Changing a nanobody against a HicB family antitoxin

The target is a type II toxin-antitoxin system HicB family antitoxin from Pseudomonadota, possibly a single domain of it: MNTMNYHGYTARLAYDERGHIFIGRVLGLRAPITFYAQTVEGLRVQFHAAIDSYLSACLDRGIRPEEPISGRVQLRLAPEMHGAVRVAAQTARKTVNQWVCEVLGQALRG

The starting binder is a nanobody (VHH) of 113 residues: EVQLVESGGGVVQPGGSLRLSCVASRIGFALEVVAWYRQTPGNQRDWLATIFDNGGTMYADSVKGRFTVSRDNAKNTVYLQMNSLRPEDTALYYCRDILDNYWGQGTLVTVSS

In silico complex, binder last:
């Protein structure tokens, strides 16, 4: 999955080769934010502008912007589950982080 | 798994109009950036129009002025209004969610006397 990052916000990117356009969508916000351009550099410019506009609009309305998606998640696991996850990761010759991310990826894909 | 569903195709006389609809099969899946394409036998799918979640639109030159893409977010539906239809508009019409690359099965539009 191709992505861009700005001020901690992450956008998912796609290219429509038949329409000759790059498209991005900011992840993790309730309000949908998309942007587009005909080049990757143009897309980066539009991404930054979309985030800047979002932040500026929040300030103008006196509301706190939603926290950017950092990719970091803190989990509190029951001790027995923590131990089981550690063993599963070691058995698969992976770090705990790698193992958990793969399981989450599978769950999100269905 | 998500699939898109097109509807509204049919047979229409030259100069007529049709409105196609595009919805998602899964409840709770929000359509975001949706494009319309059409395909005749033996050819690739040709891009027609794209609508963005902010309401912005883009059109291929071949349909600009005759086709209008729109959306109703309360119904989670994207529309393609096709006016001044010509026999060369006869094709199977598809919608696509570009960012997640989900396609519909297509709806047939036939423009003939």
């Amino acid at each position: 999955m191709n992505t861009m990052n700005y001020h901690g916000y992450t956008a998912r990117l796609a290219y429509d080769e038949r329409g000759h356009i790059f498209i991005g969508r900011v992840l993790g916000l309730r309000a949908p934010i998309t942007f587009y351009a005909q080049t990757v550099e143009g897309l980066r410019v539009q991404f930054h502008a979309a985030i800047d506009s979002y932040l500026s609009a929040c300030l103008d309305r006196g509301i706190r912007p939603e926290e950017p998606i950092s990719g970091r998640v803190q989990l509190r696991l029951a001790p027995e589950m923590h131990g089981a996850v550690r063993v599963a990761a070691q058995t698969a010759r992976k770090t705990v982080n790698q193992w958990v991310c793969e399981v989450l990826g599978q769950a999100l894909r269905g | 798994e998500v699939q898109l569903v097109e509807s509204g195709g049919g047979v229409v006389q030259p100069g007529g109009s049709l409105r196609l609809s595009c919805v998602a099969s899964r409840i709770g899946f929000a359509l975001e950036v949706v494009a319309w394409y059409r395909q005749t036998p033996g050819n690739q799918r040709d891009w027609l129009a794209t609508i963005f979640d902010n309401g912005g639109t883009m059109y291929a030159d071949s349909v600009k002025g005759r086709f209008t893409v729109s959306r109703d977010n309360a119904k989670n539906t994207v529309y393609l209004q096709m006016n001044s239809l010509r026999p060369e508009d006869t094709a199977l019409y598809y919608c696509r969610d570009i960012l997640d690359n989900y396609w519909g099965q297509g709806t047939l539009v036939t423009v003939s006397s």

The site on the target spans strand residues Arg12, Ala14, Asp16, Ile21, Ile23, Arg25, Thr34, Phe35 and Tyr36, and loop residues Glu17, Arg18, Gly19 and Pro32. Numbering is sequential along each chain, with no antibody scheme. All structures and outcomes here are computed, and none has been measured in the laboratory.

Each trial changes the binder and is compared with the reference, the best design so far.

Trial 1 is N54D, in CDR2, where Asn54 only grazes target Thr34. Predicted affinity is about the same, and the reference stays. Asp54 finds no steady partner, and the binder's Asp53 loses its hydrogen bond to Thr34. The added charge seems to have nothing to pair with.

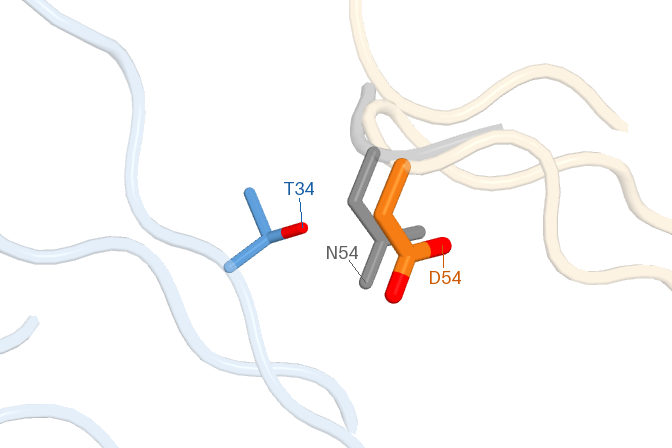
N54D near target Thr34, with the old side chain gray, the new one orange and target residues blue. Throughout, dashed lines are the polar contacts of just the one model drawn; the text follows the consensus of the predictions, so the two can differ.

Trial 2 combines E32D and A35L in CDR1. Glu32 lies against target Arg25 in a salt bridge, while Ala35 brushes target Asp16. The pair ranks worse, and its placement on the target is uncertain. Aspartate may be too short, or leucine too bulky, but the effects cannot be separated.

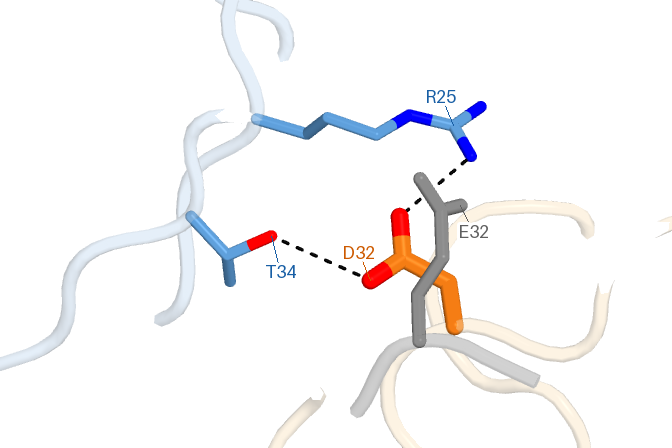
E32D with target Arg25 and Thr34.

Trial 3 makes D53E and I98V. Asp53 in CDR2 touches and hydrogen-bonds to target Thr34, and Ile98 in CDR3 rests on target Asp16 and Ile23. Predicted affinity is lower, with no reliable bound structure. Both changes preserve chemistry but alter length, so fit may matter at either position.

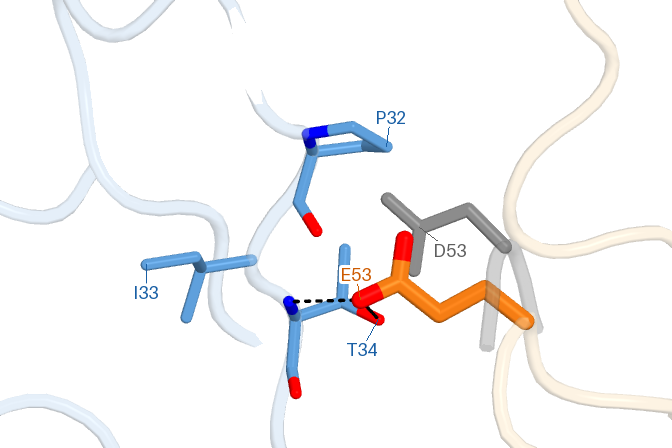
D53E with target Pro32, Ile33 and Thr34.

Trial 4 pairs E32V, at the salt bridge to target Arg25, with M58E, where CDR2 leans on target Ile21. The calculation disfavors it and cannot settle on a binding mode. Losing a charge pair could be costly, as could putting a charge beside a hydrophobic side chain.

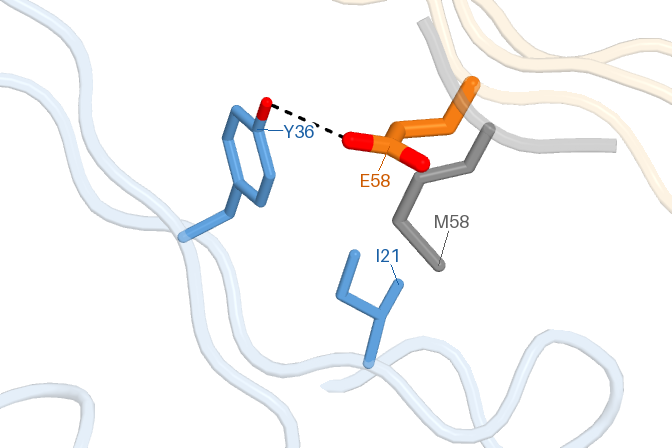
M58E with target Ile21 and Tyr36.

Trial 5 tests I98F alone, replacing the isoleucine that meets target Asp16 and Ile23. It is predicted to weaken binding. No dependable complex emerges, perhaps because a broad, rigid ring does not fit the space isoleucine occupies.

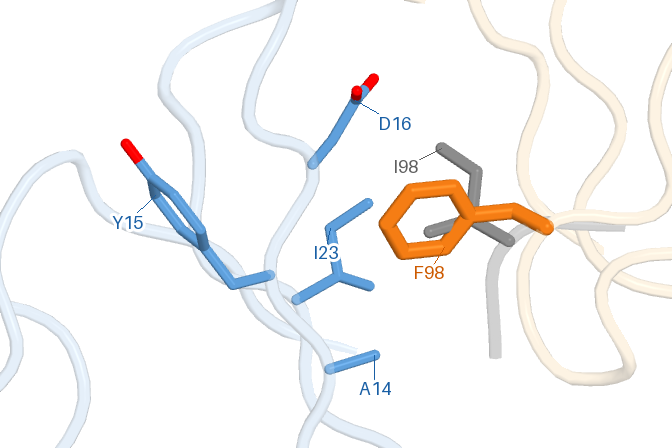
I98F with target Ala14, Tyr15, Asp16 and Ile23.

In trial 6, R96A replaces the CDR3 arginine that forms a salt bridge with target Asp16. The variant ranks worse and is not placed with confidence. Alanine has neither the reach nor the charge to meet the aspartate, which suggests that this pairing helps hold the interface together.

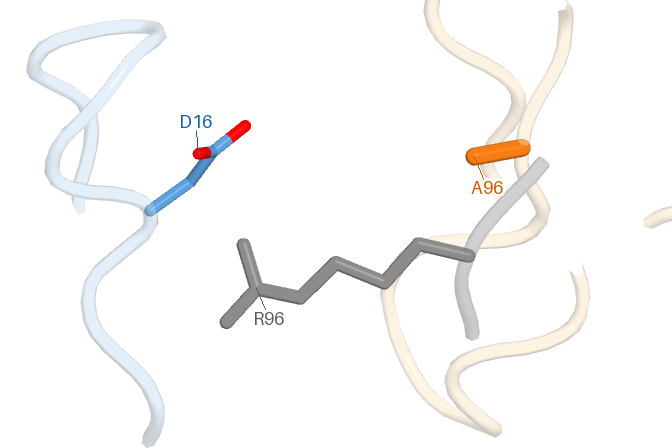
R96A with target Asp16.

Trial 7 returns to the contact with target Asp16 and Ile23 through I98M. This is expected to reduce affinity, and the bound arrangement is unclear. Methionine and phenylalanine are both hydrophobic, so the position probably depends on isoleucine's compact, branched shape as well. The starting design is still the reference.

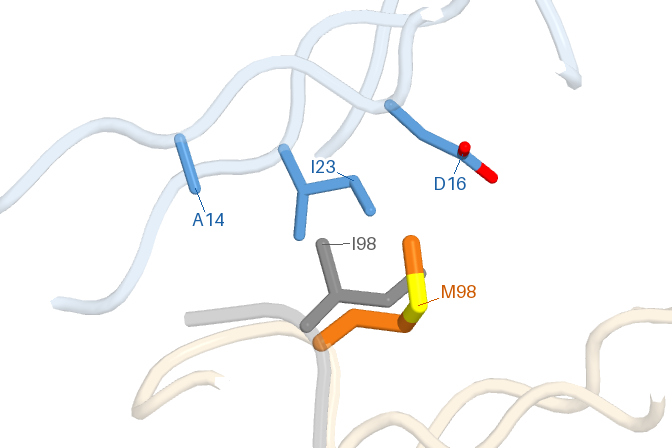
I98M with target Ala14, Asp16 and Ile23.

Trial 8 is G56D, at a CDR2 glycine with no steady target contact. Predicted affinity is higher, and this design becomes the reference. Asp56 lies against target Tyr36 and hydrogen-bonds to it. A carboxylate is a good acceptor for a tyrosine hydroxyl, so the gain likely comes from adding a partner where there was no side chain.

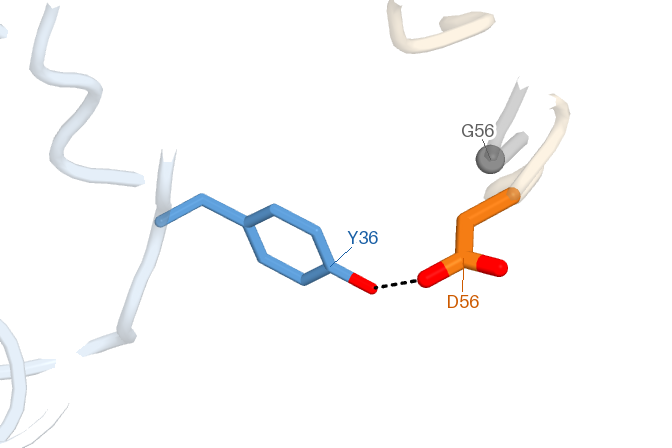
G56D with target Tyr36.

Trial 9 combines M58L and L99E. Met58 touches target Ile21. Leu99, in CDR3, covers target Ile23, Gly24 and Arg25 and has a backbone hydrogen bond to target Arg12. The calculation favors the pair, and both changes enter the reference. Leu58 keeps Ile21 and adds Tyr36, while Glu99 forms salt bridges with Arg12 and Arg25. Elsewhere on the binder, Asp53 trades its hydrogen bond to Thr34 for a salt bridge with Arg25, and Asp100 loses its own bridge to Arg25. An acid plausibly suits these arginines, though Leu58 may share the credit.

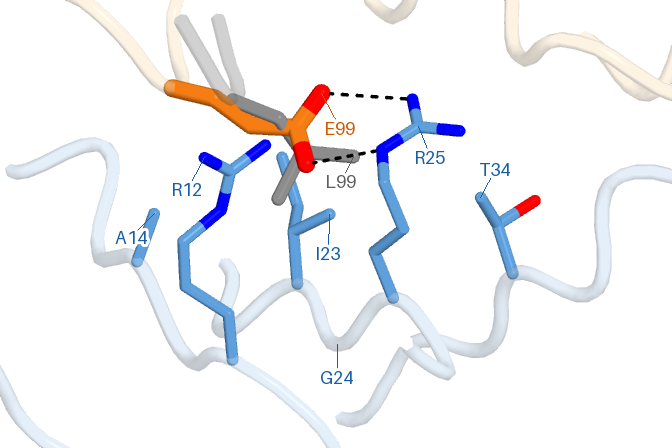
L99E with target Arg12, Ala14, Ile23, Gly24, Arg25 and Thr34.

Trial 10 makes F52K and D56E in CDR2. Phe52 sits on target Ile23 and Tyr36, and Asp56 hydrogen-bonds to that tyrosine. Predicted affinity is far lower, and the model gives no trustworthy complex. A lysine on this largely nonpolar patch is a likely problem, but the longer acid may also contribute.

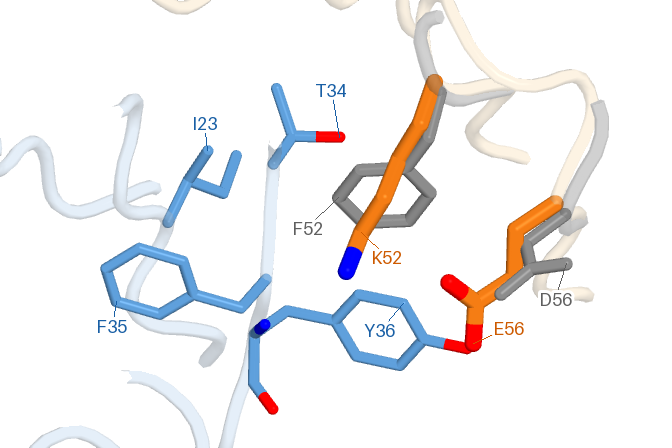
F52K and D56E laid onto the earlier design's pose, with target Ile23, Thr34, Phe35 and Tyr36.

Trial 11 is E99Y, at the glutamate bridging target Arg12 and Arg25. It ranks worse. Tyr99 spreads over target Arg12, Ala14, Ile23, Gly24 and Arg25, with a backbone hydrogen bond to Arg12 and hydrogen bonds to the backbone of Gly24 and Arg25. However, the glutamate's salt bridges are gone, as are binder Asp53's bridge to Arg25 and binder Arg45's packing on target Arg18. Broader contact apparently does not make up for lost charge pairing.

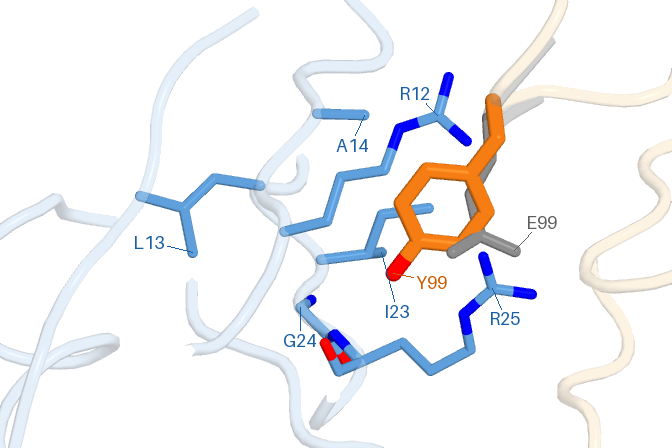
E99Y with target Arg12, Leu13, Ala14, Ile23, Gly24 and Arg25.

Trial 12 pairs E32L with T50R. Glu32 is salt-bridged to target Arg25, whereas Thr50 in CDR2 has no steady contact. The calculation strongly disfavors this variant and leaves its position in doubt. Removing an acid and adding a base makes the binder more positive, which may suit an arginine-rich site poorly.

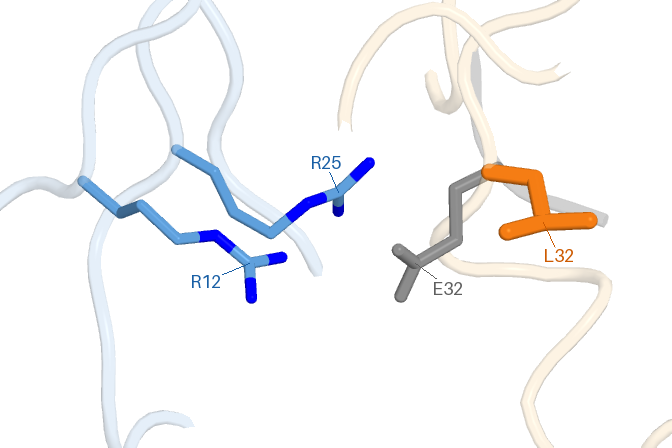
E32L laid onto the earlier design's pose, with target Arg12 and Arg25.

Trial 13 makes F29Y and D53P. Phe29 in CDR1 has no steady target contact, and Asp53 pairs with target Arg25. These changes are expected to enhance affinity, and both are carried into a new reference. Tyr29 also makes no steady contact, while Pro53 rests on target Thr34. The binder's Phe52 now reaches Thr34 too, and its Asn54 hydrogen-bonds to Thr34 and touches target Pro32. In exchange, binder Glu32 loses its salt bridge, Asp56 its hydrogen bond and Leu58 its contact with Ile21. Proline restricts the backbone and may settle CDR2 against the target, though it is not tested apart from Tyr29.

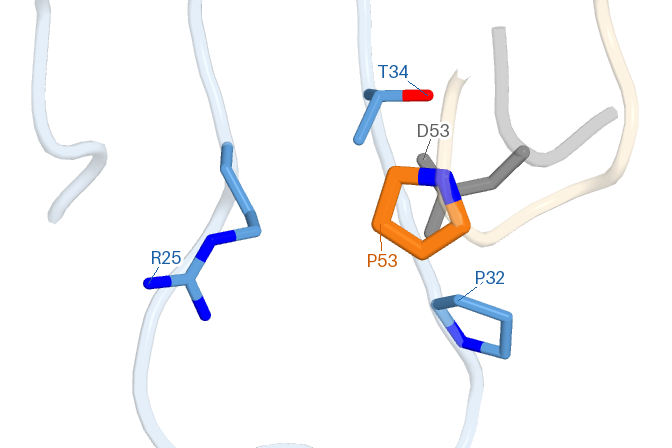
D53P with target Arg25, Pro32 and Thr34.

Trial 14 combines F52W and I98L. Phe52 now covers target Ile23, Thr34 and Tyr36, and Ile98 still meets target Asp16 and Ile23. The design ranks far worse, with no convincing bound structure. A larger ring or a shifted branch could each upset close packing around Ile23.

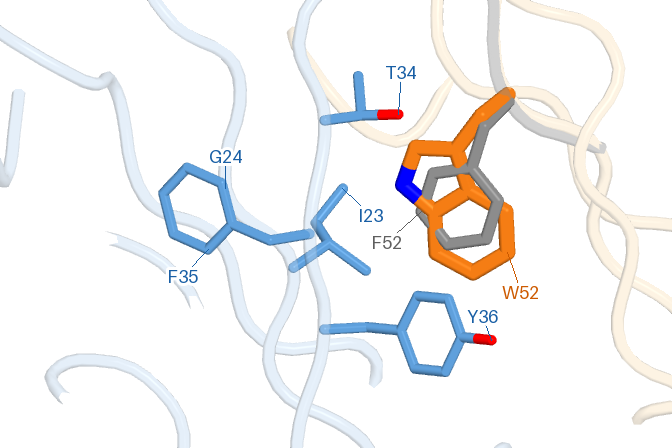
F52W laid onto the earlier design's pose, with target Ile23, Gly24, Thr34, Phe35 and Tyr36.

Trial 15 is L58V with D100R. Leu58 touches target Tyr36, and Asp100 in CDR3 forms a salt bridge with target Arg12. Predicted affinity falls sharply. Val58 still meets Tyr36, but Arg100 brings positive charge close to Arg12 and Arg25. Binder Glu32 regains its salt bridge, while Asn54 loses Pro32 and Thr34 and framework Tyr37 stops packing against target Asp16. Repulsion is the likeliest cause, although valine may play a part.

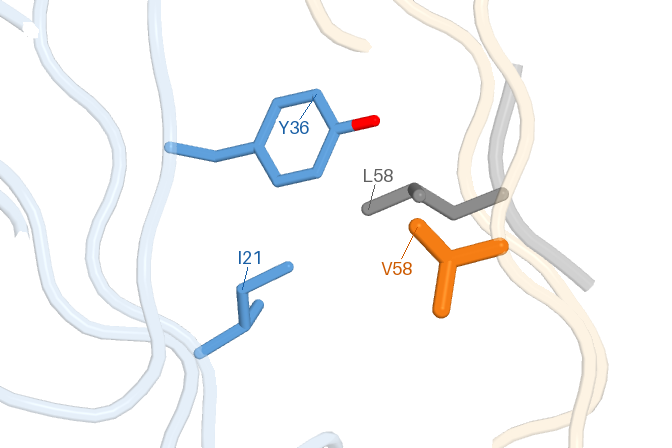
L58V with target Ile21 and Tyr36.

Trial 16 tests E99D alone. In this reference, Glu99 lies along target Arg12 and Arg25, with a backbone hydrogen bond to the first and a salt bridge to the second. The change is predicted to weaken binding greatly, and the model cannot place the binder reliably. Since the charge is unchanged, glutamate's extra methylene probably supplies necessary reach and packing.

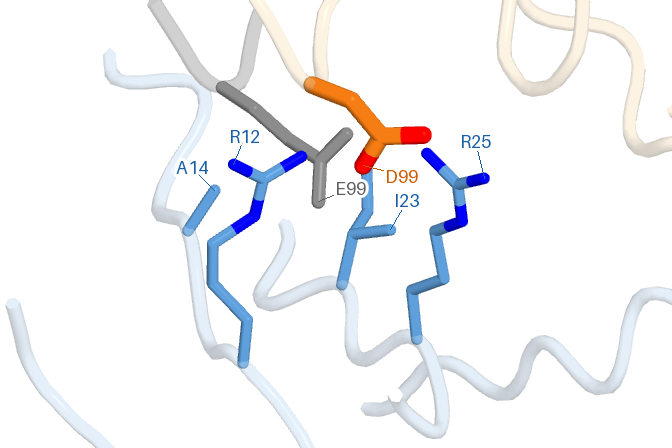
E99D with target Arg12, Ala14, Ile23 and Arg25.

Trial 17 pairs N54S and D100L. Asn54 touches target Pro32 and hydrogen-bonds to target Thr34, while Asp100 pairs with target Arg12. The result ranks far worse. Neither new residue holds a steady contact. Binder Leu58 recovers Ile21, but Phe52 loses Thr34 and Glu99 loses Arg12. Serine may be too short, and leucine cannot form a salt bridge, so either or both could be responsible.

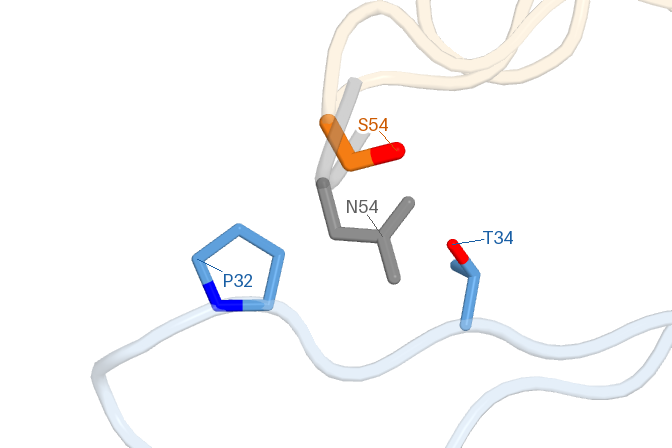
N54S with target Pro32 and Thr34.

Trial 18 makes E32F and F52Y. Glu32 rests on target Arg25, and Phe52 on target Ile23, Thr34 and Tyr36. Predicted affinity is much lower, and the binding mode is unresolved. A bulky ring replacing the acid near Arg25, or an added hydroxyl in a snug spot, could account for it.

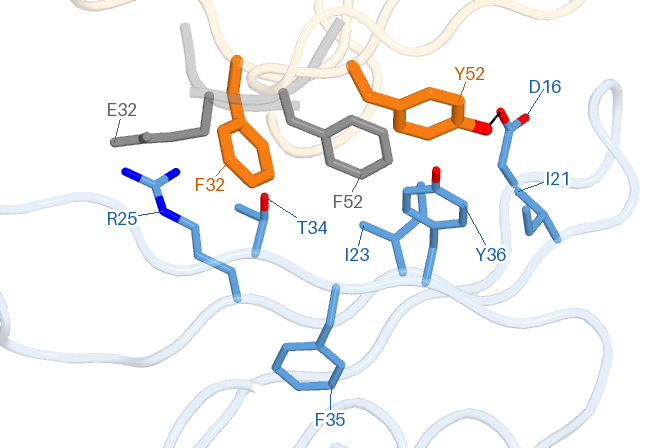
F52Y and E32F with target Asp16, Ile21, Ile23, Arg25, Thr34, Phe35 and Tyr36.

Trial 19 combines V33T and I98V. Val33 in CDR1 touches target Ile23, and Ile98 touches Ile23 and Asp16. The pair is expected to reduce affinity greatly. Both new residues keep those partners, and the only contact lost is binder Glu99's packing on target Arg12. The contacts do not explain so large a drop, though a more polar, thinner cover over Ile23 may contribute.

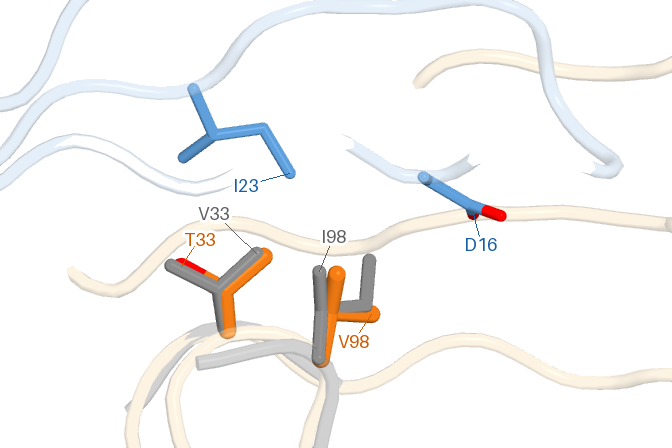
I98V and V33T with target Asp16 and Ile23, the old binder laid onto the new pose.

The best design overall is the reference from trial 13, carrying F29Y, D53P, G56D, M58L and L99E. It ranks far better than the start, and its predicted interface is moderately confident. Its sequence is: EVQLVESGGGVVQPGGSLRLSCVASRIGYALEVVAWYRQTPGNQRDWLATIFPNGDTLYADSVKGRFTVSRDNAKNTVYLQMNSLRPEDTALYYCRDIEDNYWGQGTLVTVSS

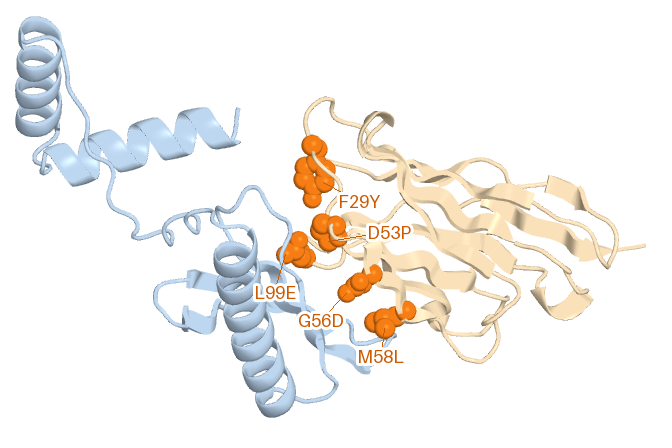
The whole final complex, with the target pale blue, the binder pale orange and the side chains that differ from the start as orange spheres.

The predictions favor a binder that covers target Ile23 with closely fitting nonpolar side chains and matches the charges around it. Binder Val33, Phe52 and Ile98 supply that cover. The evidence is clearest for Ile98, where phenylalanine and methionine each rank worse on their own. Binder Arg96 pairs with target Asp16 and, in the final model, Glu17. Target Arg12 and Arg25 are best met by acids: glutamate at binder position 99, where length matters as well as charge, and Asp100, with Glu32 lying against Arg25.

In CDR2, the calculation favors Pro53 and Asn54 against target Thr34, and Leu58 against target Tyr36. Asp56 helps when introduced, although it has no steady contact in the final model. Framework Tyr37, Arg45 and Trp47 hold the target stretch from Asp16 to Gly19 and are never varied.

The predictions argue against positive charge near the target's arginines, removing Arg96, shortening or neutralizing Glu99, and changing the size, shape or polarity of the side chains over Ile23. For binder positions 32, 33, 52 and 100 this advice is less certain, because they are only ever changed alongside another residue.